The binder covered a surface made of helix and adjoining strands on its target, a NIPSNAP domain-containing protein from Pseudomonadota. It was a nanobody (VHH) of 112 residues, numbered here sequentially along the chain rather than by an antibody scheme.

Target sequence: MIIDHRIYTLPHGKTEEYLQRYGRDGLPVQQKYLDGWLGCYVSEIGPLNQVLHLWAYESMADREQRRNAVENDPQWIDFKRGNIGTFAAQETRILKAAPFTPATLIKGLGGE

Starting binder sequence: EVQLVESGGGLVQAGGSLRLSCVASGITVEDYMLAWYRQPPGNERDWVATIGGDFIEYADSVKGRFTVSRDNAKNTLYLQMNSLEPEDTATYYCWDDANEIWGQGTLVTVSS

The two are predicted to dock like this:
């Protein structure tokens, strides 16, 4: 089991516009193929103008297969066209849960 | 600006070998999660292999035949392909996972 932690930094004042477009046009497409959504979060204090996406997968192989299905969906391709030039930075981390983390906090894993 | 340039594709007989290269600029291959994908003619793109940190993972269809590696001094990602089959015929792409950047691709044709 792994968690994909993606961090997007937007120009000041552009976070709400991105969130509205993502919630409307992006997230529903991803959820056709991904079943491990752990939420989308906005940095409130600390490094500002950051949107955080967390997705759980069974393995890296599971992640790559599911993400490839998303990347081939025409609706996702259209959504990503709107992302061109919008991010100041993009980062990702692949996380493993510490051994004492309850599995019940991570839902959707193994459902596929 | 991140750029990925693939090379090393060509025509090869079934059972043969090829090594593909992906030269990166704007990132360091040592510090980034990078992947190989392939798109067979007339088909959707498929995941091949991913490397990042000490992590390496392969699609089931290529395990034991393909090896991914990095040369940090040349900032280059490699895909060594052995025991090639006609089903391996595809355009092979290098992928920067964090920045969501594709290379231009290199064509591999495996003849029977």
């Amino acid at each position: 089991m792994i968690i994909d932690h993606r961090i997007y930094t937007l120009p000041h004042g552009k976070t709400e516009e991105y969130l509205q477009r993502y919630g409307r046009d992006g997230l529903p497409v991803q959820q056709k193929y991904l079943d491990g959504w752990l939420g989308c979060y906005v940095s409130e204090i600390g490094p500002l103008n950051q949107v955080l996406h967390l997705w759980a997968y069974e393995s890296m192989a599971d992640r790559e297969q599911r993400r490839n299905a998303v990347e081939n969906d025409p609706q996702w391709i259209d959504f990503k066209r709107g992302n061109i030039g919008t991010f100041a930075a993009q980062e990702t981390r692949i996380l493993k849960a510490a051994p004492f983390t309850p599995a019940t906090l991570i839902k959707g894993l193994g459902g596929e | 600006e991140v750029q990925l340039v693939e090379s090393g594709g060509g025509l090869v007989q079934a059972g043969g070998s090829l090594r593909l290269s992906c030269v990166a600029s704007g990132i360091t291959v040592e510090d980034y999660m990078l992947a190989w994908y392939r798109q067979p003619p007339g088909n959707e793109r498929d995941w091949v292999a991913t490397i990042g940190g000490d992590f390496i993972e392969y699609a089931d269809s290529v395990k034991g035949r393909f090896t991914v590696s990095r040369d940090n001094a040349k900032n280059t990602l490699y895909l060594q392909m052995n025991s090639l089959e006609p089903e391996d015929t595809a355009t092979y792409y290098c992928w920067d996972d964090a920045n969501e950047i594709w290379g231009q691709g290199t064509l591999v044709t495996v003849s029977s």

All structures and all gains or losses in binding came from computation, and none was checked by experiment.

The target's helical side presented Met60, Ala61, Arg63, Glu64, Arg67 and Asn68, while its strands supplied Arg6 and the stretch from Gln90 to Ile94. The starting binder met this surface with its three loops, CDR1 to CDR3, and with framework residues such as Tyr37 and Trp47. Every substitution below was made in the binder.

## Design 1: positions 33, 98 and 99

Changing methionine 33 to phenylalanine, alanine 98 to proline and asparagine 99 to leucine reduced predicted binding. In CDR1, Phe33 kept the contact with target Ile94 and added Met60. In CDR3, Pro98 rested on target Thr92 but lacked alanine's backbone hydrogen bond to Arg6 and its contact with Glu91. Leu99, like asparagine, only grazed target Gln90. The binder's Thr50 also lost its hydrogen bond to target Glu64. No single substitution could be blamed, and the starting binder was retained.

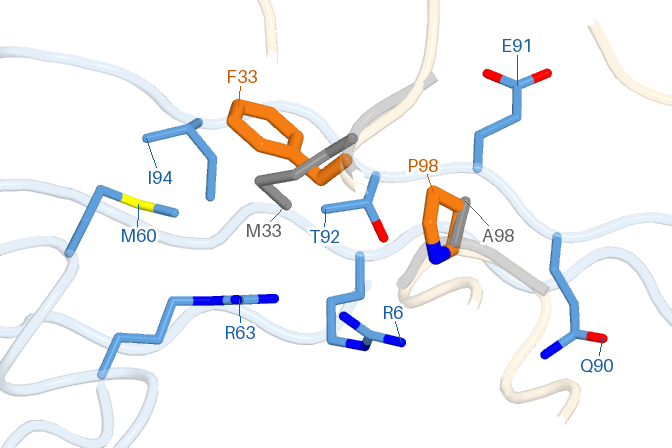
Alanine 98 to proline and methionine 33 to phenylalanine near target Arg6, Met60, Thr92 and Ile94, with old side chains gray, new ones orange and target residues blue. The close-ups each come from a single predicted structure, whose polar contacts are dashed; only those that persist from model to model count as bonds in the text.

## Design 2: positions 33, 57 and 98

Methionine 33 to phenylalanine, glutamate 57 to isoleucine and alanine 98 to proline together improved predicted binding. Phe33 now spread beyond target Ile94 onto Met60, Arg63 and Thr92. Pro98 traded target Glu91 for Thr92, this time preserving the backbone hydrogen bond to Arg6. In CDR2, Ile57 lay against target Met60, whereas glutamate had touched Ala61. Pairing nonpolar side chains there plausibly helped, although the credit belonged to the combination. This became the best design so far.

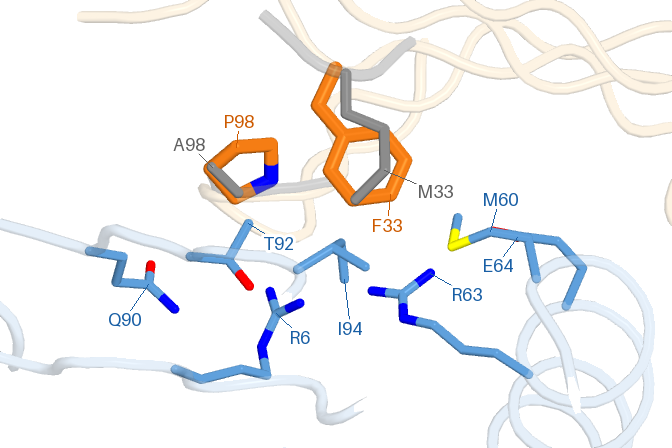
Methionine 33 to phenylalanine and alanine 98 to proline, with target Arg6, Met60, Arg63, Thr92 and Ile94.

## Design 3: position 52

Glycine 52 to valine was computed to be favorable. Neither residue made lasting contact with the target from this CDR2 position, though the binder's Trp95 gained a contact with target Glu71. Valine restricts the backbone more than glycine, so the effect may have been indirect. Val52 was carried forward.

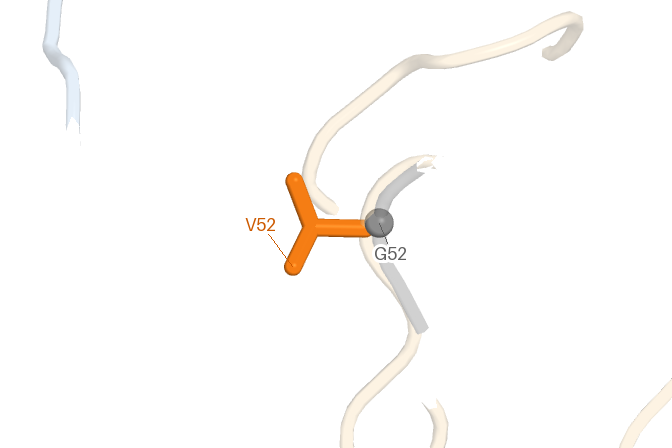
Glycine 52 to valine, with no target residue near enough to draw.

## Design 4: position 99

With asparagine 99 to leucine alone, predicted binding was essentially unchanged. Both side chains merely brushed target Gln90. The binder's Glu100 gained a salt bridge with target Arg6, while its Trp95 lost contact with Glu71. Leucine apparently found little to bury itself against, and Asn99 stayed.

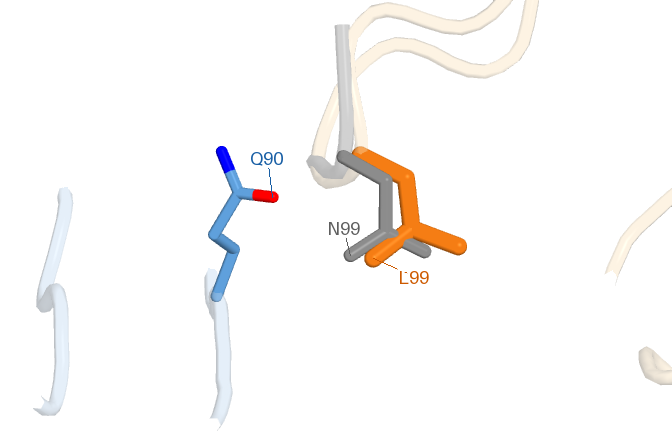
Asparagine 99 to leucine beside target Gln90.

## Design 5: position 98

Proline 98 to lysine was expected to give a much weaker binder. Proline had hydrogen-bonded through its backbone to target Arg6 and fitted against Glu91 and Thr92; lysine kept none of this, making only a backbone hydrogen bond to Gln90. The binder's Glu100 also lost a salt bridge with target Arg67. A long, positive side chain probably suited this arginine-rich region poorly, and it was dropped.

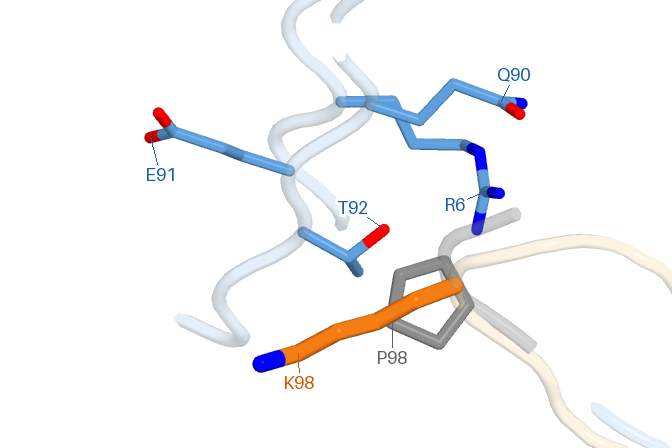
Proline 98 to lysine among target Arg6, Gln90, Glu91 and Thr92.

## Design 6: positions 28 and 99

Predicted binding improved with threonine 28 to proline and asparagine 99 to threonine. Thr99 settled against target Gln90, which asparagine had scarcely reached, while the binder's Glu100 lost contact with target Lys80. Position 28 in CDR1 had no consistent target contact before or after, though proline may have stiffened the loop. The two effects were not separated, and both substitutions entered the best design so far.

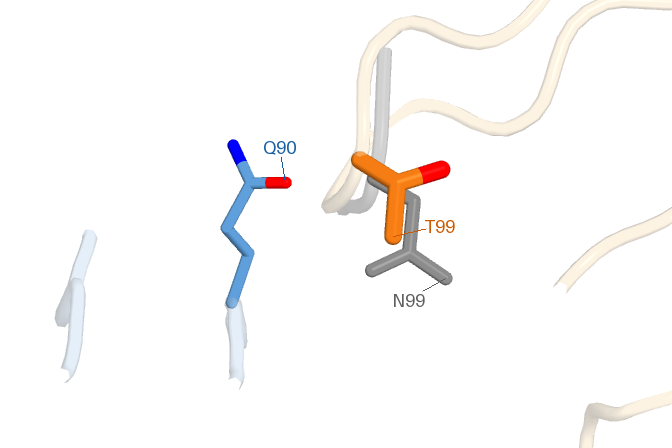
Asparagine 99 to threonine next to target Gln90.

## Design 7: position 33

Phenylalanine 33 to tyrosine sharply reduced predicted binding. Phenylalanine had lain across target Arg63, Thr92 and Ile94, but tyrosine held only Thr92. New salt bridges from the binder's Glu100 to target Arg6 and Lys80 did not compensate. The added hydroxyl may have been hard to fit or to bury without a partner, and Phe33 was kept.

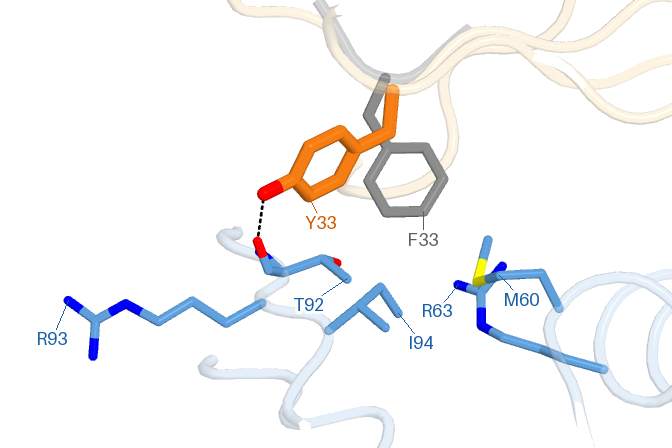
Phenylalanine 33 to tyrosine near target Met60, Arg63, Thr92 and Ile94.

## Design 8: position 33

Phenylalanine 33 to isoleucine was computed to be strongly unfavorable. Isoleucine still touched target Thr92 and Ile94 but not Arg63, and the binder's Thr99 came away from target Gln90. Being nonpolar was apparently not enough here, since a branched side chain lacks the reach and flat face of a ring. The substitution was discarded.

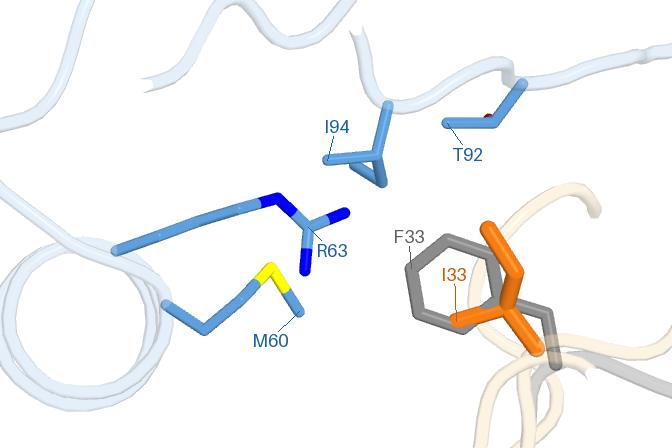
Phenylalanine 33 to isoleucine, with target Met60, Arg63, Thr92 and Ile94.

## Design 9: position 97

Aspartate 97 to serine greatly reduced predicted binding. From CDR3, aspartate had formed salt bridges with target Arg6, Arg63 and Arg67 and a backbone hydrogen bond to Arg6, despite lying near the like-charged Glu64. The serine variant could not be placed reliably on the target. A neutral hydroxyl presumably could not balance the clustered positive charge, and Asp97 remained.

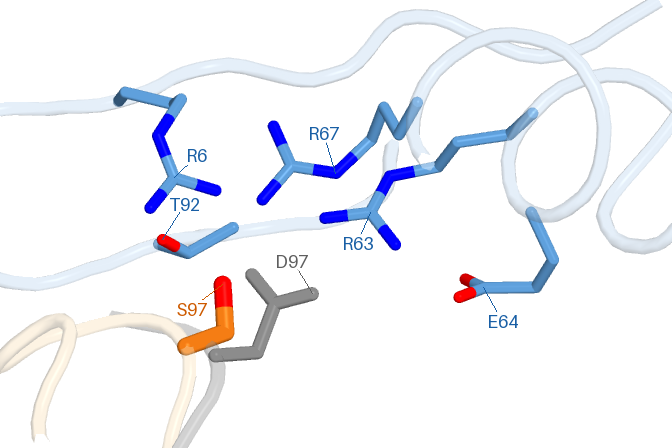
Aspartate 97 to serine, overlaid on the earlier design's pose, with target Arg6, Arg63, Glu64 and Arg67.

## Design 10: positions 97 and 98

A far weaker binder was expected from aspartate 97 to threonine with proline 98 to aspartate. No dependable binding arrangement emerged. The pair removed both the carboxylate facing the target's arginines and the proline that had met target Arg6, Gln90, Glu91 and Thr92. Shifting the negative charge along by one residue thus did not appear to replace it, and neither substitution was kept.

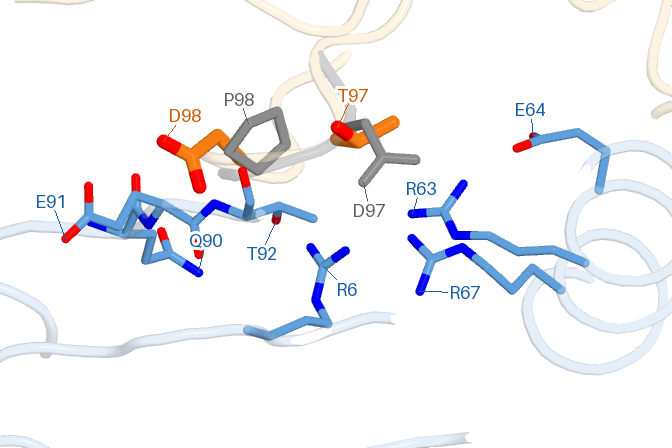
Proline 98 to aspartate and aspartate 97 to threonine, overlaid on the earlier design's pose, with target Arg6, Arg63, Arg67 and Glu91.

## Design 11: positions 55, 57 and 98

Phenylalanine 55 to asparagine, isoleucine 57 to methionine and proline 98 to threonine reduced predicted binding substantially. Asn55 in CDR2 lost phenylalanine's contact with target Met60, whereas Met57 still touched it and Thr98 preserved proline's contacts. The binder's Trp47 lost a backbone hydrogen bond to target Asn68. Uncovering Met60 was a plausible cause, but was not tested alone. All three were set aside.

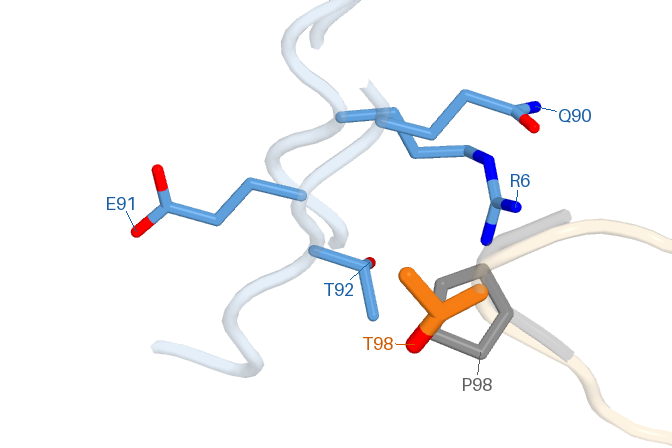
Proline 98 to threonine beside target Arg6, Gln90, Glu91 and Thr92.

## Design 12: positions 33 and 50

Combining phenylalanine 33 to tryptophan with threonine 50 to valine was computed to be highly unfavorable, and left the binder's placement uncertain. Tryptophan may have been too bulky for phenylalanine's space against target Arg63, Thr92 and Ile94. Valine resembles threonine in shape but lacks the hydroxyl for the hydrogen bond from CDR2 to target Glu64. Either could have been responsible, and neither was retained.

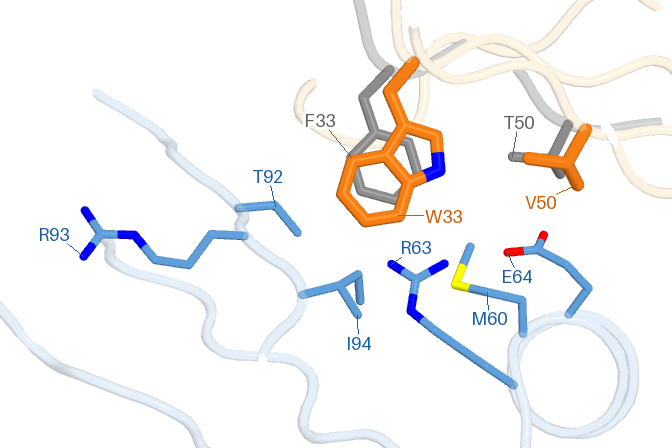
Phenylalanine 33 to tryptophan and threonine 50 to valine near target Arg63, Glu64, Thr92 and Ile94.

## Design 13: position 33

Predicted binding was much reduced by phenylalanine 33 to aspartate. Asp33 formed salt bridges with target Arg6, Arg63 and Arg67 and still touched Thr92, but it left Ile94 and approached the like-charged Asp4. The binder shifted, its Tyr32 reaching target Gln90 while its Pro98 lost the Arg6 hydrogen bond and the Glu91 contact. Extra charge pairing seemed a poor exchange for the ring's fit, so Phe33 stayed.

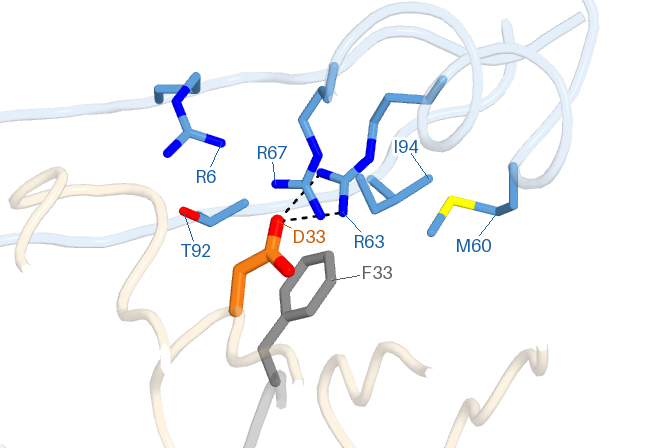
Phenylalanine 33 to aspartate among target Arg6, Arg63, Arg67, Thr92 and Ile94.

## Design 14: position 97

Aspartate 97 to lysine was expected to make a much weaker binder, and no trustworthy complex was obtained. It put a positive charge where aspartate had paired with target Arg6, Arg63 and Arg67. Any attraction to the nearby target Glu64 was probably outweighed by repulsion from the arginines. The substitution was rejected.

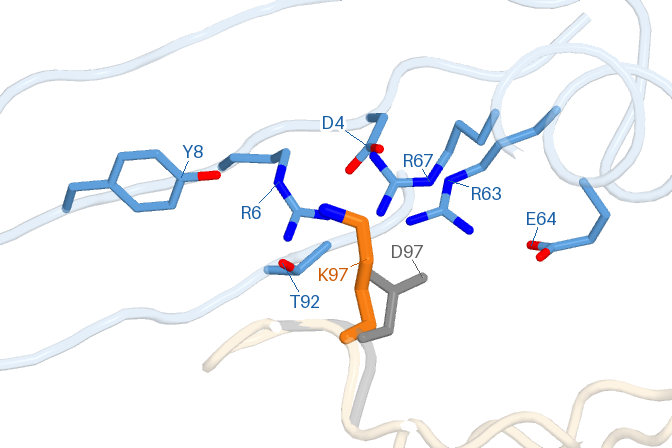
Aspartate 97 to lysine, overlaid on the earlier design's pose, with target Arg6, Arg63, Glu64 and Arg67.

## Design 15: position 98

Returning proline 98 to alanine reduced predicted binding. Alanine kept the backbone hydrogen bonds to target Arg6 and Gln90 and the contact with Glu91, but lost Thr92; the binder's Glu100 regained target Lys80. This isolated a benefit of proline, perhaps from its ring covering Thr92 and holding the loop in shape. Pro98 was retained.

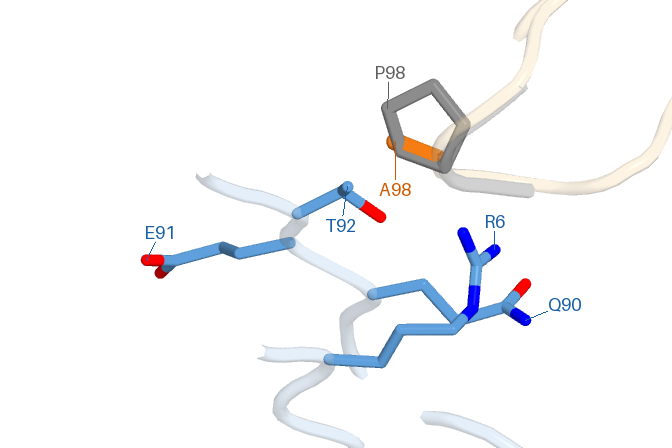
Proline 98 to alanine, with target Arg6, Gln90, Glu91 and Thr92.

## Design 16: positions 50 and 98

Threonine 50 to aspartate with proline 98 to leucine was computed to be very unfavorable, with no reliable docking position. Aspartate replaced a hydrogen-bond partner of target Glu64 with a like charge, while leucine may have crowded the strand around target Glu91 and Thr92. Their effects could not be told apart, and both were dropped.

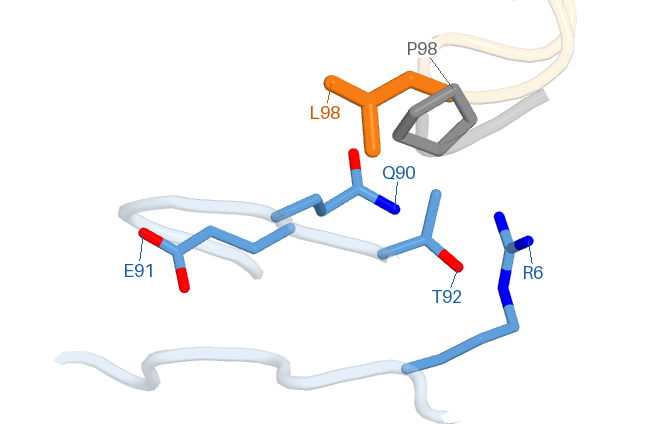
Proline 98 to leucine near target Arg6, Gln90, Glu91 and Thr92.

## Design 17: positions 33, 57 and 97

Phenylalanine 33 to alanine, isoleucine 57 to valine and aspartate 97 to serine greatly reduced predicted binding. The binder was modelled in a different position altogether. Ala33 and Ser97 left the target's arginines for its Asn72, to which serine hydrogen-bonded, and Val57 moved from target Met60 to target Tyr33. Removing both ring and charge probably left too little to hold the original site. None was carried forward.

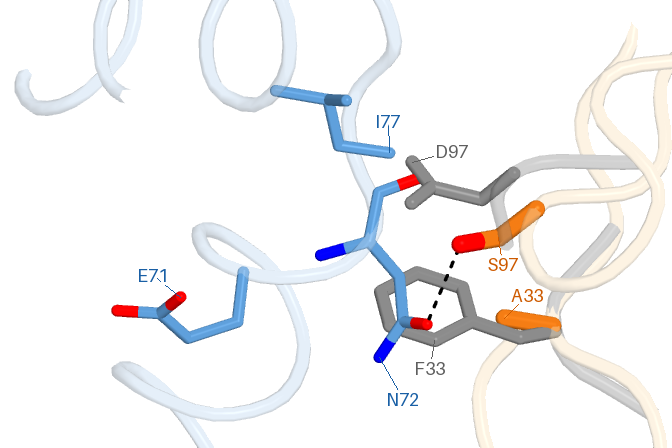
Aspartate 97 to serine and phenylalanine 33 to alanine, with the old binder overlaid on the new pose, near target Glu71, Asn72 and Ile77.

## Design 18: position 57

Isoleucine 57 to phenylalanine was expected to give a weaker binder. Both residues touched target Met60, but the neighbors rearranged. The binder's Thr50 lost its hydrogen bond to target Glu64 as its Tyr37 gained one, and its Trp47 left target Asn68 and met Ala61. The larger ring may have disturbed this adjoining fit, and Ile57 stayed.

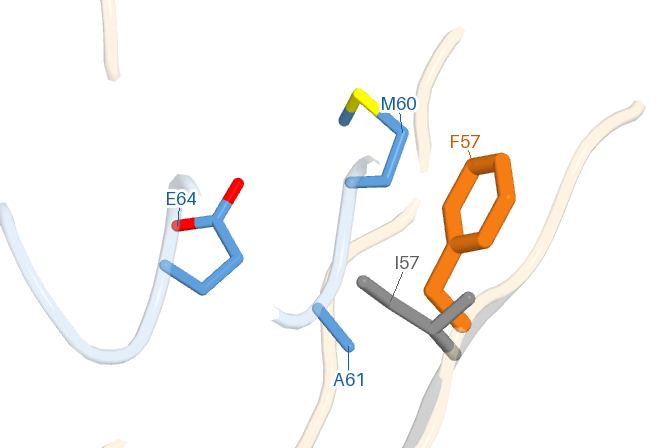
Isoleucine 57 to phenylalanine beside target Met60, Ala61 and Glu64.

## The resulting binder and its target

Design 6 was the best overall, carrying Pro28, Phe33, Val52, Ile57, Pro98 and Thr99. Its predicted binding was much improved over the start, and its interface was modelled with confidence.

Final binder sequence: EVQLVESGGGLVQAGGSLRLSCVASGIPVEDYFLAWYRQPPGNERDWVATIVGDFIIYADSVKGRFTVSRDNAKNTLYLQMNSLEPEDTATYYCWDDPTEIWGQGTLVTVSS

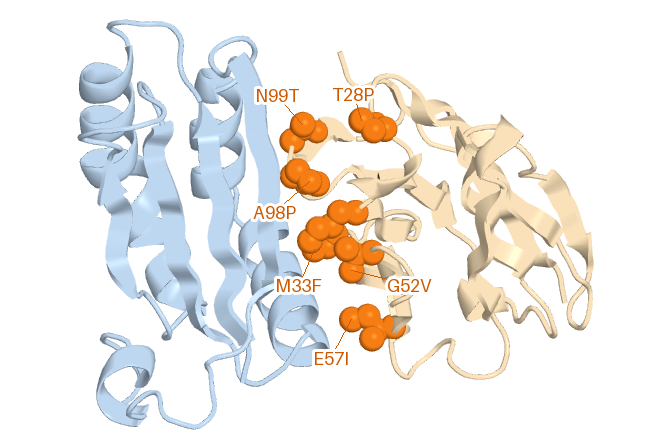
The whole final complex, with the target pale blue, the binder pale orange and side chains differing from the start as orange spheres.

The predictions favored a binder built around Asp97, a short negative side chain facing target Arg6, Arg63 and Arg67. Beside it they favored Pro98, compact against target Glu91 and Thr92, with backbone hydrogen bonds to Arg6 and Gln90. Position 33 was best served by phenylalanine's plain aromatic ring across target Arg63, Thr92 and Ile94.

Around this core, the predictions supported nonpolar cover for target Met60 from Phe55 and Ile57, a hydroxyl at position 50 for target Glu64, and Thr99 against target Gln90, although positions 50, 55 and 99 owed that support to combined substitutions. Val52, and possibly Pro28, appeared to help without steady target contact.

The predictions argued against neutralizing or reversing the charge at 97, placing lysine at 98, enlarging 57 to an aromatic ring, or making 33 polar or branched. They also disfavored gaining salt bridges at the expense of a close fit on this surface.